# Editing an antibody Fv against human NOM1

The starting design was an antibody Fv seated on a mostly helical face of nucleolar MIF4G domain-containing protein 1 (NOM1). All structures here were predicted, and the binding outcomes were computed from them rather than measured.

Target sequence: KKHVKGLLNRLSEPNMASISGQLEELYMAHSRKDMNDTLTSALMGACVTASAMPSRLMMEHVLLVSILHHTVGIEVGAHFLEAVVRKFDAIYKYGSEGKECDNLFTVIAHLYNFHVVQSLLIFDILKKLIGTFTEKDIELILLMLKNVGFSLRKDDALSLKELITEAQTKASGAGSEFQDQTRIRFMLETMLALKNND

Starting design: VH: QVQLVQSGAEVKKPGSSVKVSCKASGYTFDSYAMHWVRQAPGQGLEWIGRIVPIFDIANYNQKFKGRATITADKSTSTAYMELSSLRSEDTAVYYCARDRLYSGSYFDYWGQGTLVTVSS VL: QIQLTQSPSSLSASVGDRVTITCSASSSVNYMYWYQQKPGKAPKAWIYAASSLESGVPSRFSGSGSGTDYTLTISSLQPEDFATYYCQQYHRYPLTFGGGTKVEIK

Backbone model:
């Protein structure tokens, strides 16, 4: 555990291959469960905090997960994702401290962009947020689209079109409930730009 | 060790409903998706839908939307699939299948199957 | 929805033969998944992420492909390999399966 934390503290793009190689060796020397538990705990502690995390540093940590997911086995990414999803559910239901929710959404976006998770997760999350359609939900939709919008269109333009239709329908029904319609309009403009801006 | 144990075979009349259970053990139930897939006699596999218990999200094949309801009871680690307005073409073996949630996802464990026969 | 077309729908082969099963998707998918099903039994996960073998699957099985075209190959057919094989996509809802390929002994 202390060794894994030490490796993560030194992680950077130039030493990624060396750090991932050392972690692969640890996976060969220890139980997969113990390694997955240890790695996930260390990564969650580094990436999902109340403090803002430098964007590059977070991306490097998630890239490491992607490398190990490919080289060691898909259980690496699945185990980390399970922890991420549980933390998101807790934060969404019970609130968060500082930047936890933003950091977590960014982790999810990177997991998708690095091919650890499928687009189905992103569409499921976005459909849930569109269904509840609160001001917080709109901001989270915008954060996700900022990070993965072009990738979603590339992967599944039809599902993106359907999502936009659902959002348009929900927005027209949400007229007087919102004090400020500017963010709703911006969300719709963002979605339409993704659909049209090939 | 992961096990998915389904409820027993059922014989139903057209127009009625059936609810098939799938009890999971050997893993953290609410952190995985549970899918329902059916197979009519001599036919291939057809996806009905799935539930993700941690998000409380269910998704359905449009063919079954309005007739199928998929739920989960986290306290008993049991998923349910209810199909209403049954027709003879709903005669099939119904399987539950576990999905490694969103990451390298596929159906890694399957229940033993539940035969549902719809006849007058 | 993404339609998966398996070919052939059935085949007869002798022990020791090389067998190739194809699965063609109506639009590009990220990965293809394969299941083996024996009569009266539930399907079993067999190949995931196009080319990775599930635990316990013999090395004579291999998977390959990308985009719309995927294959499952058995390098030297054995008696226990006689089953129906299904491809499956997990790219977009609804999740869909190929029609199956029944592998029979000659």
């Amino acid at each position: 555990k202390k060794h894994v934390k030490g490796l993560l503290n030194r992680l950077s793009e130039p030493n990624m291959a060396s750090i991932s190689g050392q972690l692969e060796e640890l996976y060969m020397a220890h139980s997969r469960k113990d390694m997955n538990d240890t790695l996930t705990s260390a990564l969650m502690g580094a990436c999902v905090t109340a403090s803002a995390m430098p964007s590059r540093l977070m991306m490097e940590h998630v890239l490491l997960v992607s490398i190990l997911h490919h080289t060691v086995g898909i259980e690496v990414g699945a185990h980390f994702l399970e922890a991420v999803v549980r933390k998101f559910d807790a934060i969404y239901k019970y609130g968060s401290e500082g930047k936890e929710c933003d950091n977590l959404f960014t982790v999810i976006a990177h997991l998708y962009n690095f091919h650890v998770v499928q687009s189905l997760l992103i569409f499921d999350i976005l459909k849930k947020l569109i269904g509840t359609f609160t001001e917080k939900d709109i901001e989270l939709i915008l954060l996700m689209l900022k990070n993965v919008g072009f990738s979603l269109r590339k992967d599944d333009a039809l599902s993106l079109k359907e999502l936009i239709t659902e959002a348009q329908t929900k927005a027209s029904g949400a007229g007087s409930e919102f004090q400020d319609q500017t963010r709703i309009r911006f969300m719709l403009e963002t979605m339409l730009a993704l659909k049209n801006n090939d | 060790q992961v096990q998915l144990v389904q409820s027993g075979a059922e014989v139903k009349k057209p127009g009625s409903s059936v609810k098939v259970s799938c009890k999971a053990s050997g893993y953290t139930f609410d952190s995985y998706a549970m899918h329902w897939v059916r197979q009519a006699p001599g036919q291939g596999l057809e996806w009905i839908g799935r539930i993700v218990p941690i998000f409380d999200i269910a998704n359905y094949n449009q063919k079954f939307k309005g007739r199928a309801t998929i739920t989960a009871d986290k306290s008993t680690s049991t998923a349910y699939m209810e199909l209403s307005s049954l027709r003879s073409e709903d005669t099939a073996v119904y399987y539950c299948a576990r999905d490694r949630l969103y990451s390298g996802s596929y159906f890694d464990y399957w229940g033993q199957g539940t035969l549902v026969t719809v006849s007058s | 929805q993404i339609q998966l077309t398996q070919s052939p729908s059935s085949l007869s082969a002798s022990v020791g033969d090389r067998v190739t099963i194809t699965c063609s998707a109506s639009s590009s998918v990220n990965y293809m998944y394969w299941y083996q099903q024996k009569p009266g039994k539930a399907p079993k996960a067999w190949i995931y992420a196009a080319s990775s073998l599930e635990s316990g699957v013999p090395s004579r099985f291999s998977g390959s492909g990308s985009g719309t075209d995927y294959t499952l190959t058995i390098s030297s057919l054995q008696p226990e390999d006689f089953a129906t094989y299904y491809c499956q996509q997990y790219h977009r809802y609804p999740l869909t399966f190929g029609g199956g390929t029944k592998v029979e002994i000659k």

Numbering is sequential along each chain. Binder residues carry VH or VL, and all others belong to NOM1.

In CDR-H2, VH Ile54 and VH Phe55 lay against the helix around Val85, while VH Arg50 formed a salt bridge with Asp124. CDR-H3 reached Ala78 and Gln118, and CDR-L3 covered Leu120, Asp155 and Asp156. Each design below was built on, and compared with, the best so far, called the template.

## Design 1: VH Val52→Ile

With VH Val52→Ile, the modelled interface improved greatly. This CDR-H2 valine had made no steady contact, whereas isoleucine, one carbon larger, grazed Leu121 and Asp124. VH Tyr102 also traded contacts around Leu120 for Ile74 and Ala78, and VH Thr28 gained a hydrogen bond to Glu82, so the benefit may have come from a wider resettling. This became the template.

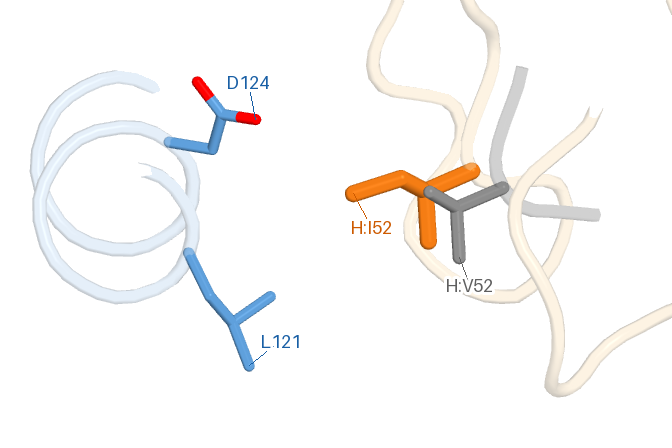
VH Val52→Ile beside Leu121 and Asp124, with the old side chain gray, the new one orange and target residues blue. Throughout, dashed lines are the polar contacts of just the one model drawn; the discussion ignores those that don't recur across predictions.

## Design 2: VH Tyr27→Gly, VH Ile57→Thr, VL Tyr93→Trp

Combining VH Tyr27→Gly, VH Ile57→Thr and VL Tyr93→Trp probably lowered computed binding. VH position 27, in CDR-H1, had no steady contact either way. In CDR-H2, VH Thr57 kept Lys128 but lost Asp124. In CDR-L3, VL Trp93 still covered Leu120 but, lacking tyrosine's hydroxyl, lost the hydrogen bond to Asp124. A looser hold on that aspartate was a plausible cause.

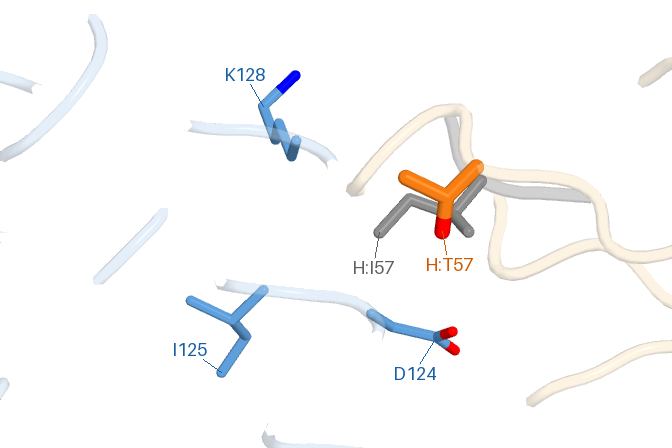
VH Ile57→Thr near Asp124, Ile125 and Lys128.

## Design 3: VL Tyr48→Val

The framework edit VL Tyr48→Val left the ranking about the same. Tyrosine had rested on Ile74, which the shorter valine did not reach. That contact was either dispensable or offset by gains such as a hydrogen bond from VH Arg50 to Gln118. The template kept its tyrosine.

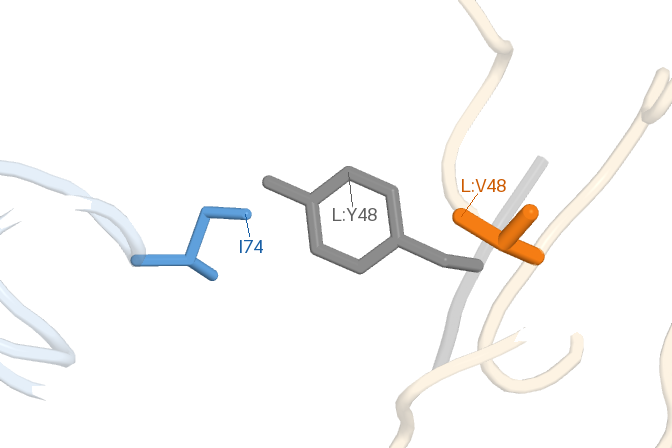
VL Tyr48→Val with NOM1 Ile74.

## Design 4: VH Arg100→Lys

VH Arg100→Lys scored about level with the template and was not kept. This CDR-H3 arginine had only brushed Glu75, Ala78 and Leu81, and lysine brushed Ile74 instead. With the positive charge preserved and the contact so light, little was probably at stake.

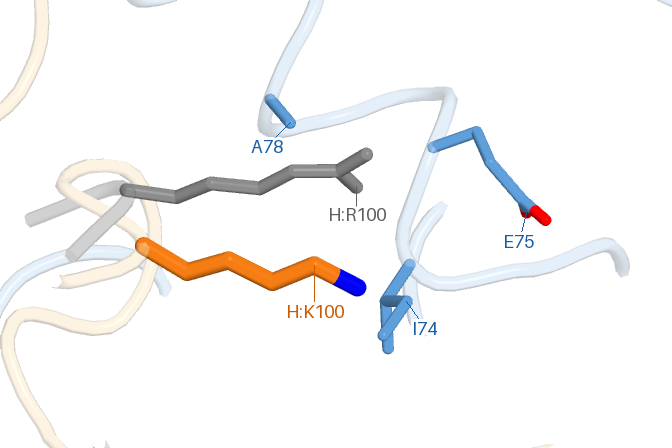
VH Arg100→Lys near Ile74, Glu75 and Ala78.

## Design 5: VH Ala58→Thr

Computed binding hardly moved with VH Ala58→Thr. Neither residue at this CDR-H2 position held a steady contact, so the added hydroxyl apparently found no partner on NOM1. Alanine stayed.

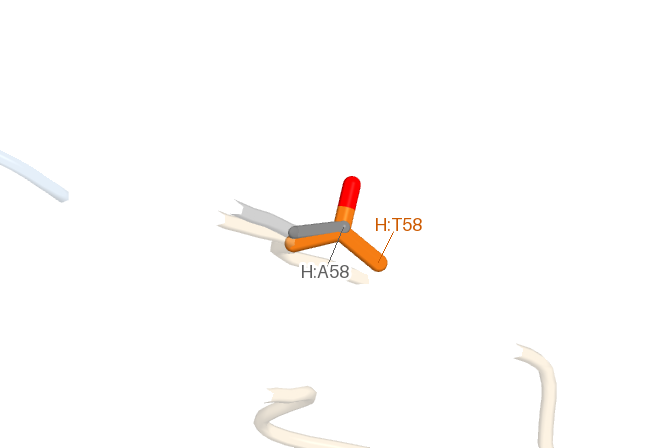
VH Ala58→Thr, with no target residue close enough to draw.

## Design 6: VH Tyr27→Gly, VH Phe55→Tyr, VH Ile57→Thr

VH Tyr27→Gly, VH Phe55→Tyr and VH Ile57→Thr together probably came out behind in the prediction. VH Tyr55 retained phenylalanine's contacts with Val85 and Ile125, reached Phe88 and Asp89, and hydrogen-bonded to the Val85 backbone. Meanwhile, VH Thr57 lost Lys128, the neighbouring VH Ile54 lost Val85, and VH Gly27 made no steady contact. No single edit could be blamed, and none was kept.

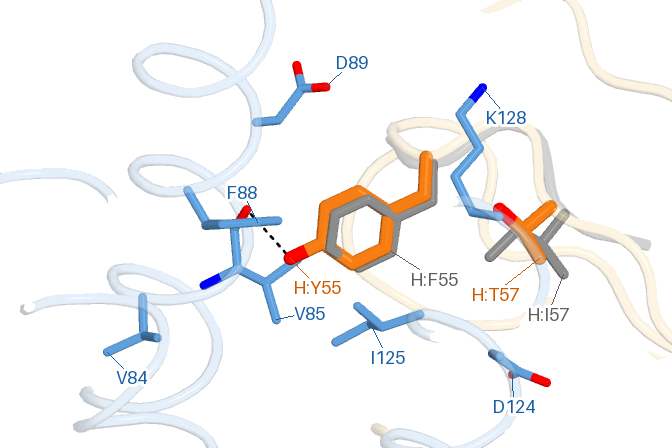
VH Phe55→Tyr and VH Ile57→Thr among Val85, Phe88, Asp89, Asp124, Ile125 and Lys128.

## Design 7: VH Ile57→Val

VH Ile57→Val ranked higher and joined the template. Valine kept the contacts with Asp124 and Lys128 and added Lys127, to which the VH Ala58 backbone now hydrogen-bonded. A smaller side chain that was still branched and nonpolar may have let CDR-H2 settle closer against the lysines' hydrocarbon stems.

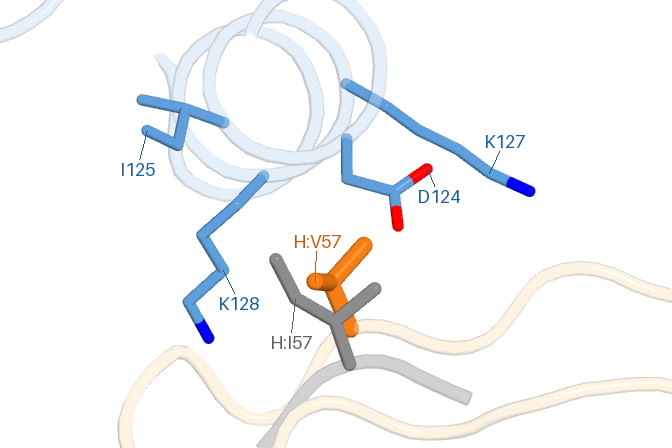
VH Ile57→Val beside Asp124, Ile125, Lys127 and Lys128.

## Design 8: VH Val57→Thr, VL Asn30→His, VL Ala49→Tyr

With VH Val57→Thr, VL Asn30→His and VL Ala49→Tyr, the modelled interface deteriorated sharply. In CDR-L1, VL His30 exchanged asparagine's light touch on Gln118 for a hydrogen bond to Asp155. In CDR-L2, where alanine had made no steady contact, VL Tyr49 reached His70 and hydrogen-bonded to His69. However, VH Thr57 came off the target, and hydrogen bonds from VH Ala58 to Lys127 and VH Asn59 to Asp124 disappeared. The VL gains may have come at CDR-H2's expense.

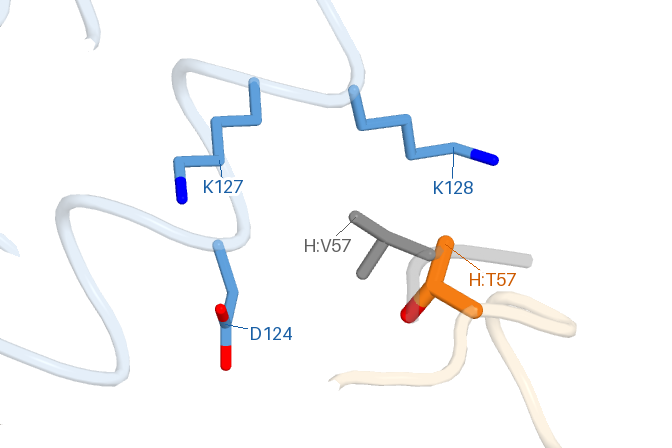
VH Val57→Thr with Asp124, Lys127 and Lys128.

## Design 9: VH Tyr27→Gly, VH Val57→Thr, VH Tyr106→Trp

VH Tyr27→Gly, VH Val57→Thr and VH Tyr106→Trp roughly tied with the template, which stayed in place. VH positions 27 and 106, the latter in CDR-H3, had no steady contact before or after. VH Thr57 held Lys128 but lost Asp124 and Lys127. Threonine, valine's polar look-alike, was therefore tolerable in at least this combination.

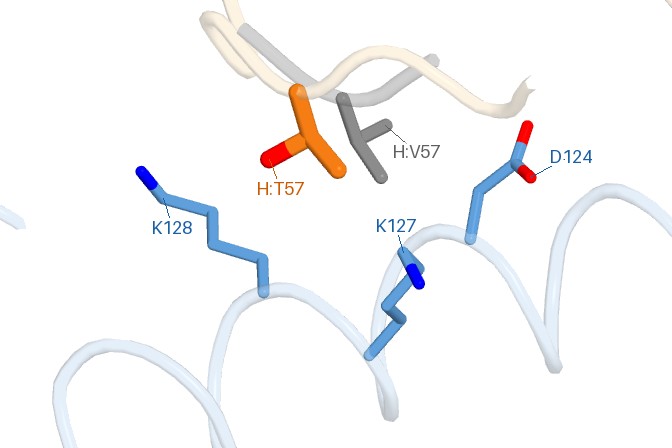
VH Val57→Thr near Asp124, Lys127 and Lys128.

## Design 10: VH Val57→Ile, VH Gly104→Asp

Pairing VH Val57→Ile with VH Gly104→Asp sent computed binding down. Restoring isoleucine gave up Lys127, reversing Design 7, which might alone explain the drop. In CDR-H3, VH Asp104 lost glycine's faint contact with Gln118 and found no steady partner, but its own effect was not isolated.

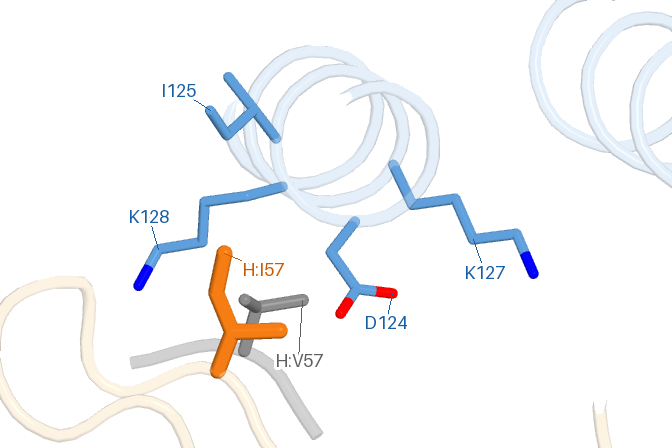
VH Val57→Ile beside Asp124, Ile125, Lys127 and Lys128.

## Design 11: VH Tyr27→Gly, VH Ile54→Leu, VH Val57→Thr

The design carrying VH Tyr27→Gly, VH Ile54→Leu and VH Val57→Thr scored far below the template. VH Leu54 kept Val85 and Asp89 but lost Arg86, VH Thr57 only skimmed Lys128, and VH Gly27 again had no steady contact. Design 9 had tolerated the same glycine and threonine, so suspicion fell on leucine, whose different branching may have fitted this helix poorly. The comparison was imperfect, since Design 9 also carried VH Trp106.

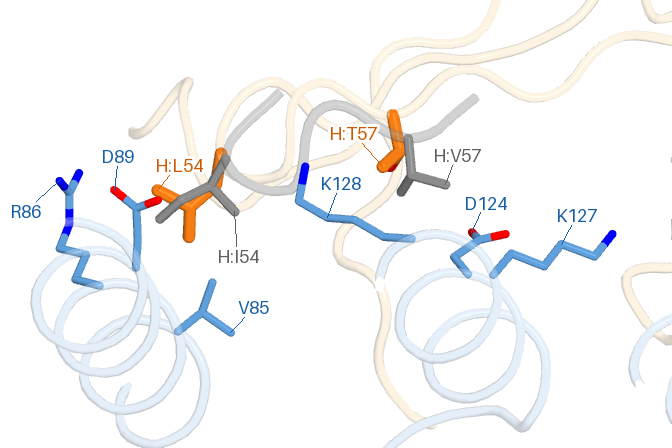
VH Ile54→Leu and VH Val57→Thr with Val85, Arg86, Asp89, Asp124, Lys127 and Lys128.

## Design 12: VL Asn30→His

On its own, VL Asn30→His came out slightly ahead in the prediction and was carried forward. A glancing contact with Gln118 gave way to an equally light one with Asp155, too little to explain the gain. The result made this histidine an unlikely cause of the drop in Design 8.

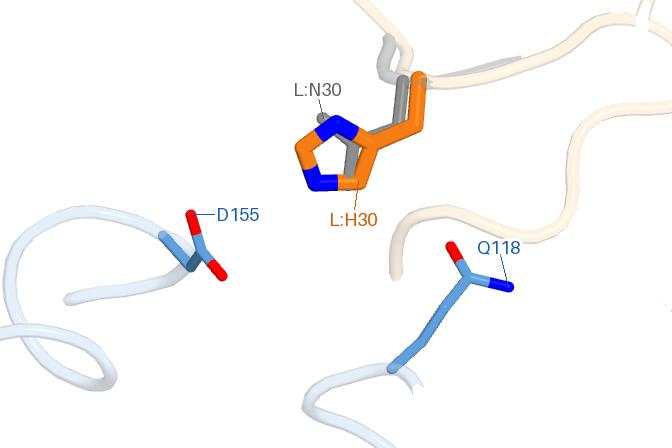
VL Asn30→His with Gln118 and Asp155.

## Design 13: VH Val57→Thr, VH Gly104→His, VL Ala49→Tyr

After VH Val57→Thr, VH Gly104→His and VL Ala49→Tyr, computed binding went down steeply. VH His104 hydrogen-bonded to the His115 backbone, and VL Tyr49 lay against His69, His70 and Ile74. Yet VH Thr57 retained only a trace of contact with Asp124, and the CDR-H2 hydrogen bonds lost in Design 8 vanished again. Added bulk elsewhere may have shifted that loop.

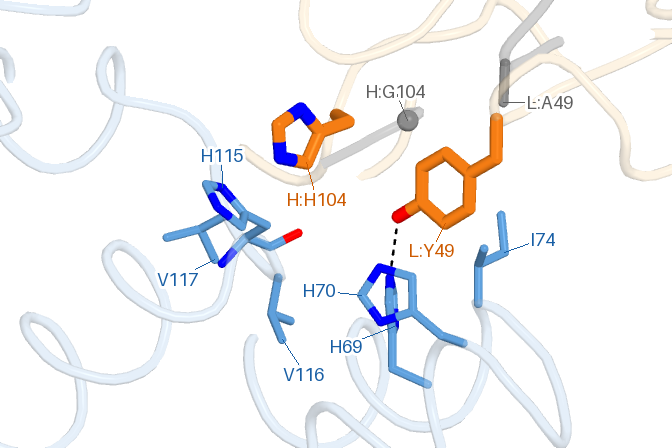
VH Gly104→His and VL Ala49→Tyr near His69, His70, Ile74 and His115.

## Design 14: VH Val57→Thr, VL Ala49→Tyr, VL His91→Ser

The combination of VH Val57→Thr, VL Ala49→Tyr and VL His91→Ser ranked far lower. VH Thr57 lost Lys128 but hydrogen-bonded to the Asp124 backbone, and VL Tyr49 again bonded to His69. In CDR-L3, VL Ser91 gave up light contacts with Gln118 and Asp155. These changes did not clearly explain so large a fall, although VL Tyr49 was a recurring suspect.

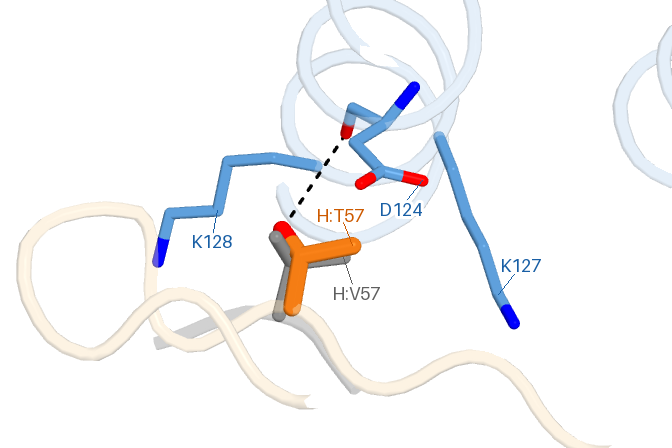
VH Val57→Thr alongside Asp124, Lys127 and Lys128.

## The final design

Design 12 was the best overall and ranked far above the start in predicted binding. It carried VH Val52→Ile, VH Ile57→Val and VL Asn30→His.

Final sequence: VH: QVQLVQSGAEVKKPGSSVKVSCKASGYTFDSYAMHWVRQAPGQGLEWIGRIIPIFDVANYNQKFKGRATITADKSTSTAYMELSSLRSEDTAVYYCARDRLYSGSYFDYWGQGTLVTVSS VL: QIQLTQSPSSLSASVGDRVTITCSASSSVHYMYWYQQKPGKAPKAWIYAASSLESGVPSRFSGSGSGTDYTLTISSLQPEDFATYYCQQYHRYPLTFGGGTKVEIK

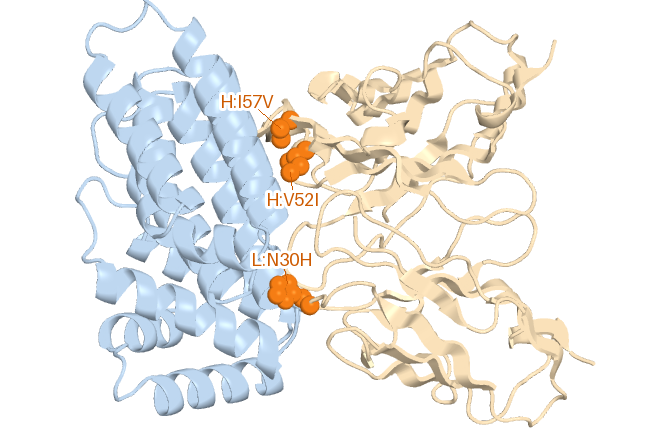
The final complex, with NOM1 pale blue, the binder pale orange and side chains that differ from the start as orange spheres.

## What NOM1 wants from a binder

The predictions favored a closely fitted, largely nonpolar CDR-H2: VH Ile52 beside Asp124, VH Ile54 and VH Phe55 over Val85, and the compact VH Val57 against Lys127 and Lys128. Single-carbon changes mattered at VH positions 52 and 57.

Around that loop, the best model met NOM1's acidic residues with positive charges or hydrogen-bond donors. VH Arg50, VH Asn59 and VL Tyr93 engaged Asp124, VH Thr28 and VH Tyr32 engaged Glu82, and VH Arg100 paired with Glu75. Aromatic rings covered nonpolar spots, with VH Tyr102 on Ile74 and Ala78 and VL Tyr90 on Leu120, while the small VH Ser103 bonded to the backbone of His115 and Val116. Histidine was mildly preferred at VL position 30.

The predictions argued against VL Tyr49 and VH Leu54, though both were tried only alongside VH Thr57, which itself never appeared in an improved design. They also gave no reward for new hydrogen bonds elsewhere when CDR-H2 lost its hold.